User: A phenylalanine sits beside two leucines in a helix of my target, a YceI family protein from Cyclobacterium. What does that patch want from a 72-residue minibinder?

Target: MRITLLFGCCLFLTGLFQNKALVIDQTEIIVKGRTTIGSFECSYESQDKRDTLLFDLDSSEFSTLDFNIPISDFGCGNFLLNRDFMKTLKADVFPNCLVSVSKLRRGPNKLYGDIYLQMAGKDHLLKEVAFHHLNDKFQGILNLSMEELGLNASSRLGGLVKIEESIDLTINLYL

Starting binder: DFDDVFDEWADDFDKFSPEQQEVVRQLKEAYRRLRRIEAQGQHGQGGQQEARRLRRRMRRLLRRFFRLLQAQ

Predicted structure:
């Protein structure tokens, strides 16, 4: 009788545990910017990494999701663009960026969370960012500025190329 | 600075496609003409107007080069 009750309790707790976990198969981070000669997009994809976020009943939050990303792991589609991305982010001085998604919690068809971003020697905390459910992912979009990132948006190539101040950062959490 | 960019691209020139190489050659030619005008003819409306035309052409060439980079 006690063994049967403990076994049934374990099965019940196991079911709760599975229903209370968020499994992230892959994370993608996309940086988009615009210039007078065209837009650019640089992305990072976590390599065959599966994150299981456990739900805390007391806080009603999932566990924190952290990334320590070498800037060189971003791909911009071409070796010149990759090199320019690394130069712009001062990768010789700040070779890594840190991304932390914390206080992640459910809302109606979305997640809410805080994003801590450390990039190019500057820290940013963005509170209550919405991650919208889109097909097989949750997507968060951040609109930041070059100034906020501690980057110089000055013109290049004698004024022929001007980088726009607005930068879009997209975080895709694939299920 | 364009001189620094062209020096850097010279090291990578063999990695460019034939189309990209042609755009770089045309960009260098336009830049050399622009420098000559700015060094010689800083006076007069004709020189300034040609310099503005060359800058517009160089911007178009840069847009084409950028598109070619992204199509890879």
């Amino acid at each position: 009788m006690r063994i049967t009750l403990l076994f049934g309790c374990c099965l019940f707790l196991t079911g709760l545990f599975q229903n209370k976990a968020l499994v992230i198969d892959q994370t993608e981070i996309i940086v988009k910017g615009r210039t007078t000669i065209g837009s650019f997009e640089c992305s990072y994809e976590s390599q065959d990494k599966r994150d299981t976020l456990l739900f805390d009943l007391d806080s009603s939050e999932f566990s924190t999701l952290d990334f320590n990303i070498p800037i060189s792991d971003f791909g911009c589609g071409n070796f010149l663009l990759n090199r320019d991305f690394m130069k712009t982010l001062k990768a010789d001085v700040f070779p890594n960026c840190l991304v932390s998604v914390s206080k992640l919690r459910r809302g109606p068809n979305k997640l809410y969370g805080d994003i801590y971003l450390q990039m190019a020697g500057k820290d940013h905390l963005l509170k209550e960012v919405a991650f919208h459910h889109l097909n097989d992912k949750f997507q968060g979009i951040l609109n930041l500025s070059m100034e906020e990132l501690g980057l110089n948006a000055s013109s290049r190539l004698g004024g022929l190329v001007k980088i726009e101040e607005s930068i879009d950062l997209t975080i895709n959490l694939y299920l | 600075d364009f001189d620094d960019v062209f020096d850097e691209w010279a090291d990578d020139f063999d990695k460019f496609s034939p189309e990209q190489q042609e755009v770089v050659r045309q960009l260098k030619e336009a830049y050399r003409r622009l420098r000559r005008i700015e060094a010689q003819g800083q006076h007069g409306q004709g020189g300034q107007q040609e310099a503005r035309r060359l800058r517009r052409r160089m911007r178009r060439l840069l847009r084409r080069f950028f598109r070619l980079l992204q199509a890879q």

Advisor: That phenylalanine is the target's F79. The binder's first and third helices lie against it and its neighbours, also reaching the target loops around I37 and L157. Structures and outcomes here are computed rather than measured, so they may be mistaken. Replaced residues are always the binder's, and their contact partners the target's.

User: In helix 1, D12 touches F79 and forms a salt bridge with R83; in helix 3, R55 grazes L160. True or false: D12P with R55D would outperform the start.

Advisor: False, it is predicted to underperform, so the start remains the running best. No reliable bound arrangement emerges. Proline may disrupt the helix, though the charge reversal could also contribute.

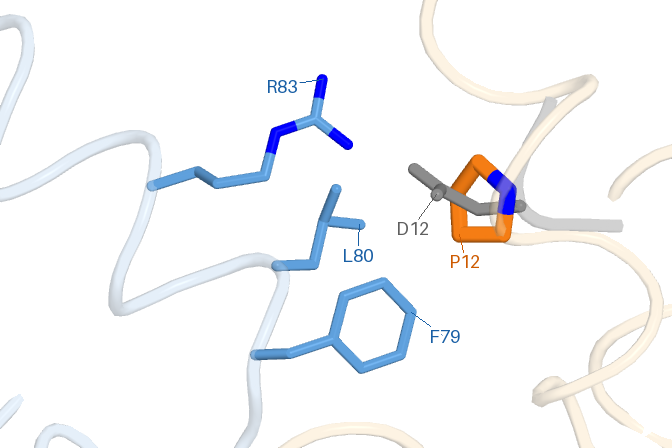
D12P near target F79, L80 and R83, with old side chains gray, new ones orange and target residues blue. Each close-up shows one of several predicted models, with close polar atoms joined by dashes; the text goes by what most predictions agree on, which may be fewer bonds.

User: Would ordering F2M, F13M and H43D give me a better binder? F2 rests on L157 and L160; the others have no steady contact.

Advisor: Yes, a better predicted binder, and all three carry forward. M2 keeps only L157, while M13 and D43 stay off the target. The contacts don't explain the gain.

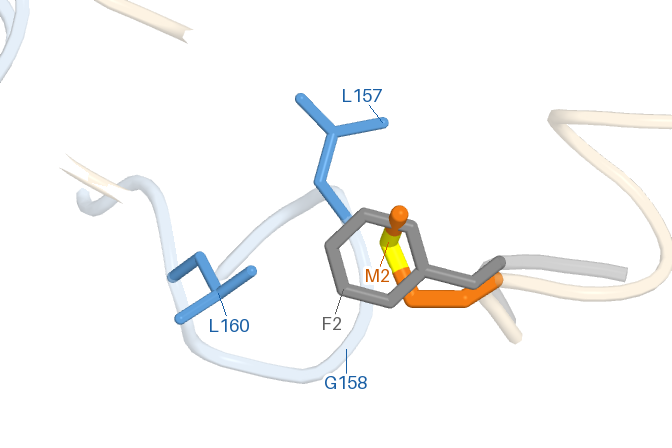
F2M beside target L157, G158 and L160.

User: K15 lies against F79, and F65 against L80. How would K15R with F65L change engagement?

Advisor: It strengthens predicted engagement, and both replacements stay. R15 still meets F79, L65 only brushes L80, and the binder's Q70 loses its hydrogen bond to the S39 backbone. Arginine's flat tip may suit the aromatic ring, but neither replacement is isolated.

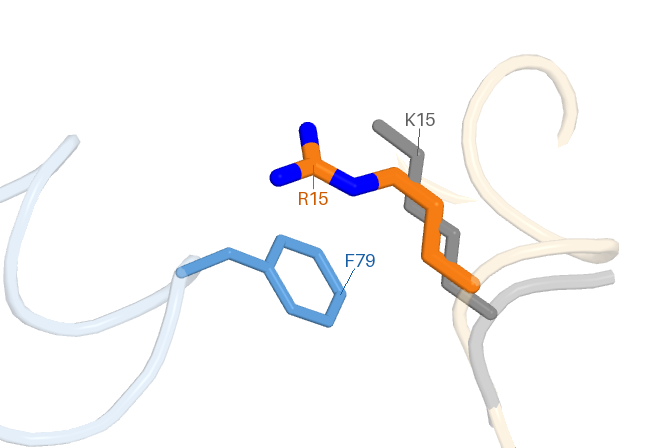
K15R beside target F79.

User: F16, in a loop, covers F79 and L80, while R59 leans on L160. Is the variant with F16W and R59W stronger than the running best?

Advisor: No, it is modelled as weaker. W16 loses L80, and W59 shifts to I37. The binder's Q70 regains its S39 bond, but R63 loses one to the T36 backbone. The bulky rings may fit poorly.

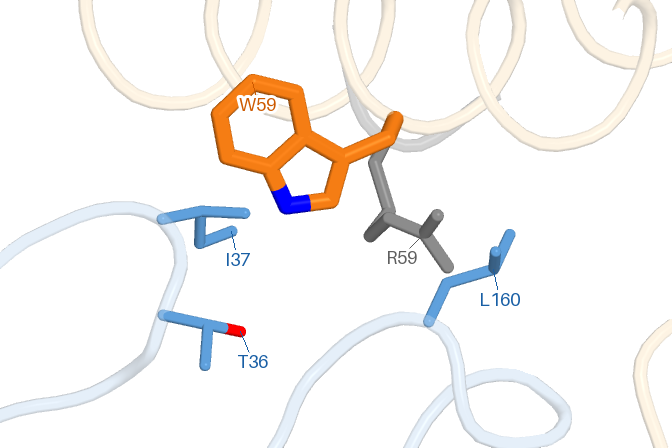
R59W near target T36, I37 and L160.

User: Is the binder improved by R15I, F66L and L69S? R15 touches F79; F66 spans I37, G38, S39 and L81; L69 covers N78, F79 and L80.

Advisor: It appears not; predicted binding worsens. I15 keeps F79, but L66 reaches only L80 and L81, and S69 only N78. Smaller side chains probably leave this greasy patch less well covered.

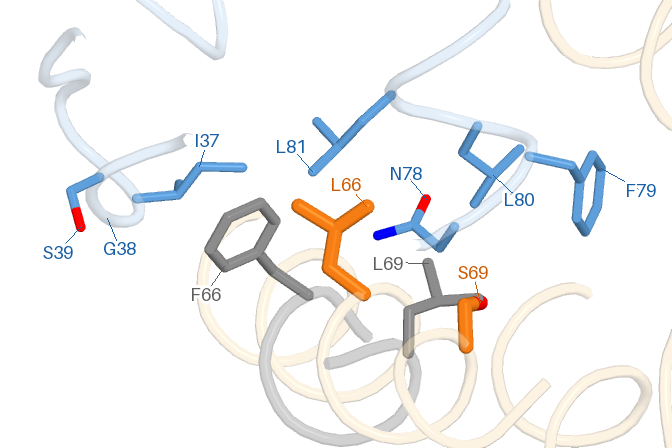
F66L and L69S near target I37, N78, F79, L80 and L81.

User: E8 forms salt bridges with R83 and K87, and D12 still meets R83 and F79. Would E8F with D12E outcompete the running best?

Advisor: Plausibly not; they look evenly matched in prediction, so neither replacement is kept. The salt bridges vanish, E12 keeps F79, and F8 settles against F79, L80 and R83. New hydrophobic contact may offset the lost charge pairing.

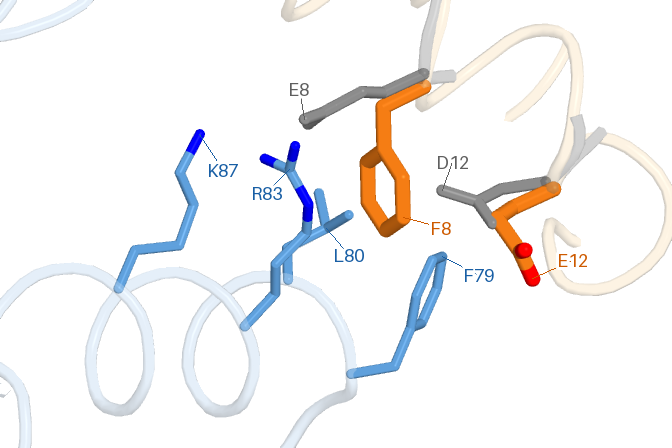
E8F and D12E near target F79, L80, R83 and K87.

User: Q70, late in helix 3, now hydrogen-bonds to N78. True or false: Q70N would outperform the running best.

Advisor: True, it is predicted to, and it carries forward. N70 keeps that bond, while the binder's R59 gains I37 and its F66 gains L80. The shorter amide may let the helix settle more snugly.

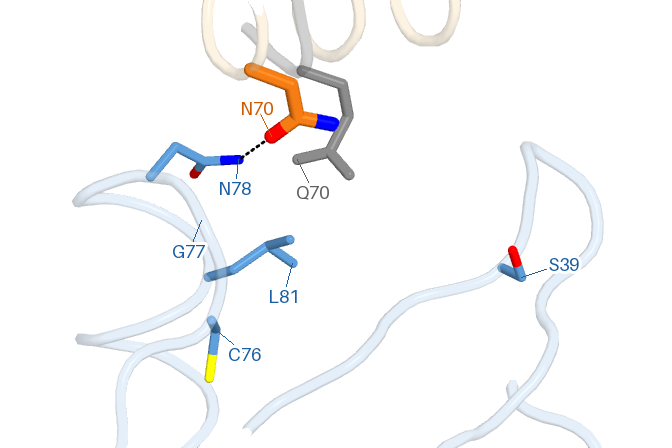
Q70N near target S39, G77, N78 and L81.

User: F66 now touches I37, N78, L80 and L81, and L69 covers N78 through L80. Would ordering F66M with L69F give me a better binder?

Advisor: No, a far worse one by prediction. F69 keeps the same partners, but M66 merely skims I37, L80 and L81. Looser packing at 66, crowding at 69, or both could be responsible.

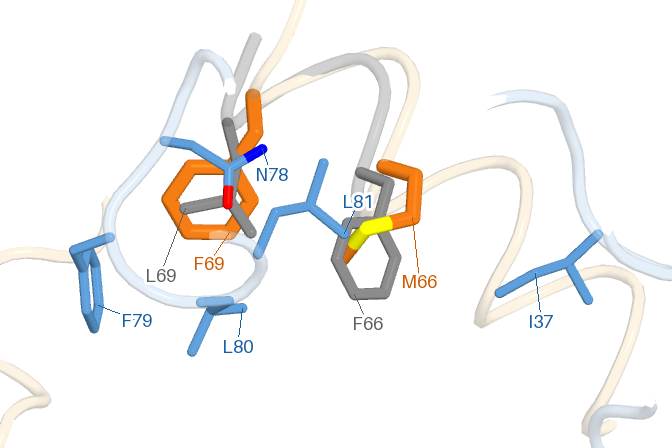
L69F and F66M near target I37, N78, F79, L80 and L81.

User: M2 touches L157 and G158, E8 pairs with R83 and K87, and D12 with R83. How would M2Y, E8D and D12E change engagement?

Advisor: They weaken modelled engagement. Y2 has no steady contact. D8 pairs with K87 and R156, while E12 and the binder's D11 pair with R83. Extra salt bridges apparently cannot make up for lost packing, which includes binder R59 leaving I37.

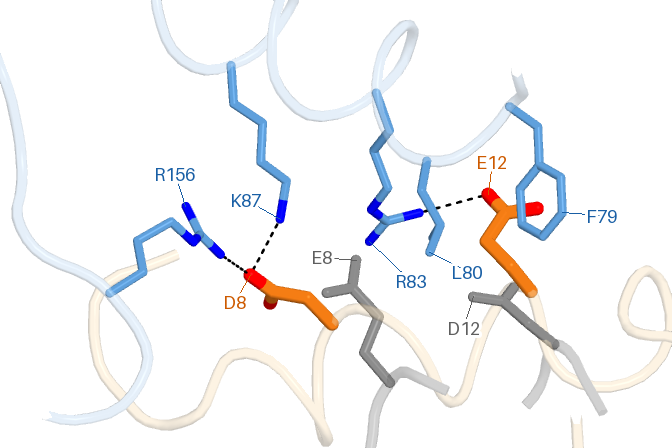
E8D and D12E near target F79, R83, K87 and R156.

User: R63 rests on I37 and hydrogen-bonds to the T36 backbone. Is the R63E variant stronger than the running best?

Advisor: No, it is predicted to be equivalent, and R63 stays. E63 keeps I37 but loses the hydrogen bond, suggesting that neither this bond nor the positive charge is essential.

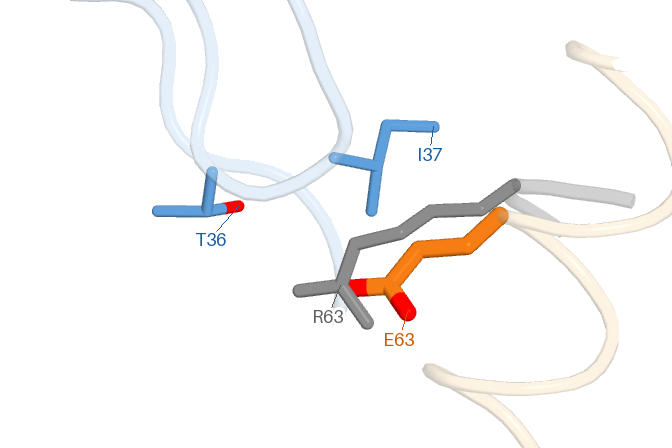
R63E beside target T36 and I37.

User: Is the binder improved by M2K with F66I? M2 sits on L157 and G158, and F66 reaches from I37 to L81.

Advisor: It appears not; predicted binding is about the same, and neither is kept. K2 has no steady partner, I66 keeps only L81, and binder E8 loses R83. Compensation may come from binder F6 meeting L157 and binder R59 bonding to the L160 backbone.

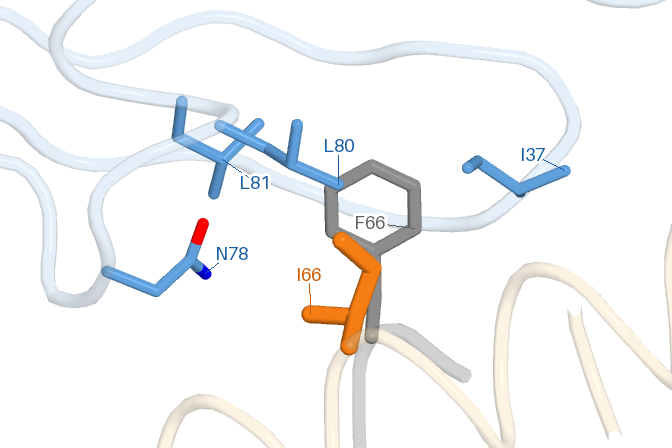
F66I near target I37, N78, L80 and L81.

User: L62 nestles among I37, L157 and L160, and E8 pairs with R83 and K87. Would E8D with L62Y outcompete the running best?

Advisor: No, it is expected to lose badly. Y62 trades L160 for V161, and D8 keeps K87 but swaps its R83 salt bridge for a backbone hydrogen bond. Tyrosine may be too large and polar here, though E8D could share the blame.

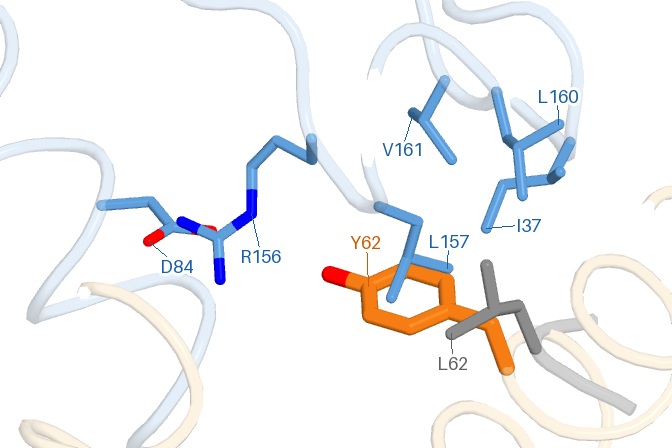
L62Y near target I37, L157, L160 and V161.

User: Take M2 on L157 and G158 again, plus E8 and D12 with their salt bridges. True or false: M2Q, E8L and D12N would outperform the running best.

Advisor: False, they are predicted to underperform by a wide margin. Q2 loses steady contact, L8 touches only R83, and N12 grazes F79. The salt bridges disappear, this time without an aromatic ring that might compensate.

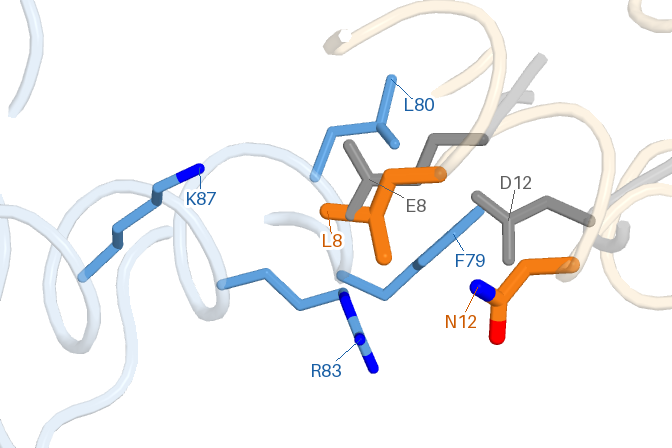
E8L and D12N near target F79, L80, R83 and K87.

User: D11 has no steady partner, and R59 rests on I37. Would ordering D11G with R59L give me a better binder?

Advisor: Yes, a better computed binder, and both carry forward. G11 stays off the target, while L59 fits against T36 and L160. A compact hydrophobe plausibly suits that spot, although the glycine's share is unknown.

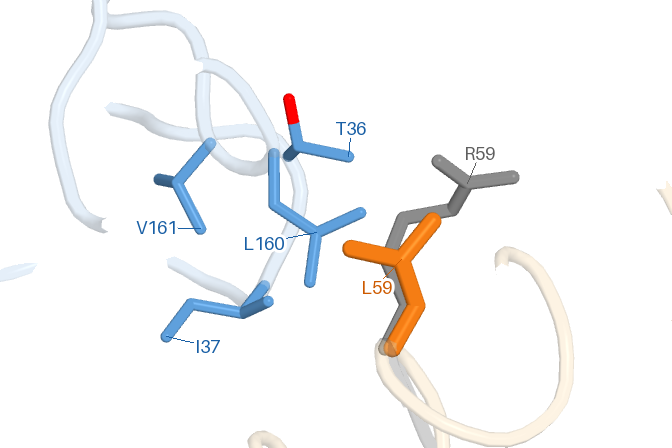
R59L near target T36, I37, L160 and V161.

User: D1, at the binder's tip, brushes G158, and F66 touches I37, L80 and L81. How would D1S with F66H change engagement?

Advisor: It weakens predicted engagement. S1 has no steady contact. H66 meets I37 and G38 and bonds to the S39 backbone, but leaves both leucines, and binder L69 loses F79. The polar ring seems a poor substitute on this hydrophobic surface.

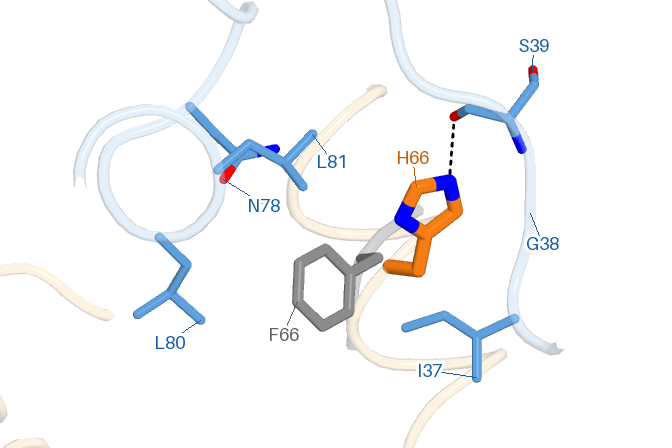
F66H near target I37, G38, S39, L80 and L81.

User: Neither A10 in helix 1 nor Q40 in helix 2 steadily touches the target. Is A10E with Q40N stronger than the running best?

Advisor: No, it is modelled as equivalent, and neither is kept. Both positions remain away from the interface, which probably explains the tie.

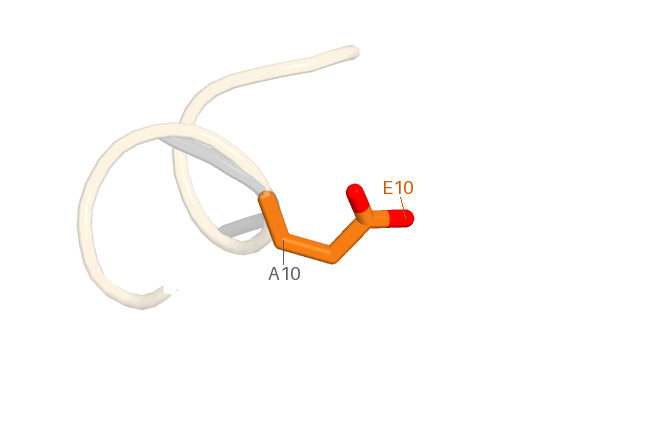
A10E, with no target residue close enough to draw.

User: L59 lies on T36 and L160, and L69 on N78, F79 and L80. Is the binder improved by L59Y with L69W?

Advisor: It appears not; predicted binding worsens sharply, with no dependable placement on the target. Two large rings may overfill spaces that leucine fits.

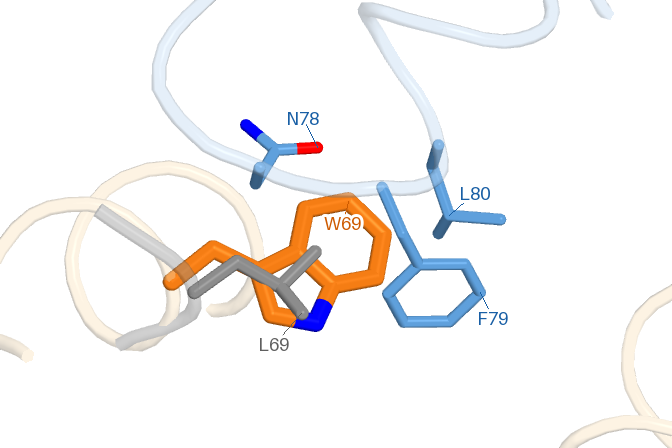
L69W near target N78, F79 and L80.

User: Which design is best overall, and what does this target want?

Advisor: The best carries F2M, D11G, F13M, K15R, H43D, R59L, F65L and Q70N. Its modelled interface is confident, and it is predicted to bind far better than the start.

Final binder: DMDDVFDEWAGDMDRFSPEQQEVVRQLKEAYRRLRRIEAQGQDGQGGQQEARRLRRRMLRLLRRLFRLLNAQ

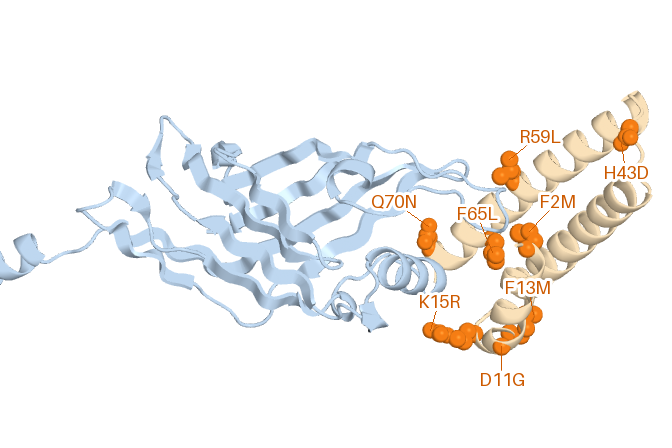
The final complex, target pale blue and binder pale orange, with side chains changed from the start as orange spheres.

The predictions favor well-fitted hydrophobic side chains. The binder's W9, R15, F16, F66 and L69 cover the target's F79, L80 and L81, while its M2, V5, M58, L59 and L62 meet the loop holding L157 and L160. Binder L62 and F66 also reach target I37.

Around that core, they favor acidic residues at binder positions 8 and 12 facing target R83 and K87, and asparagine at 70 bonding to target N78. Position 63 tolerates either charge. Phenylalanine at 8 and isoleucine at 66 each appear in variants that tie.

They disfavor proline at 12, removing both acids without replacement packing, polar residues at 66 or 69, and large rings at 16, 59, 62 or 69. These warnings all come from combined replacements, so blame on any single position remains an inference.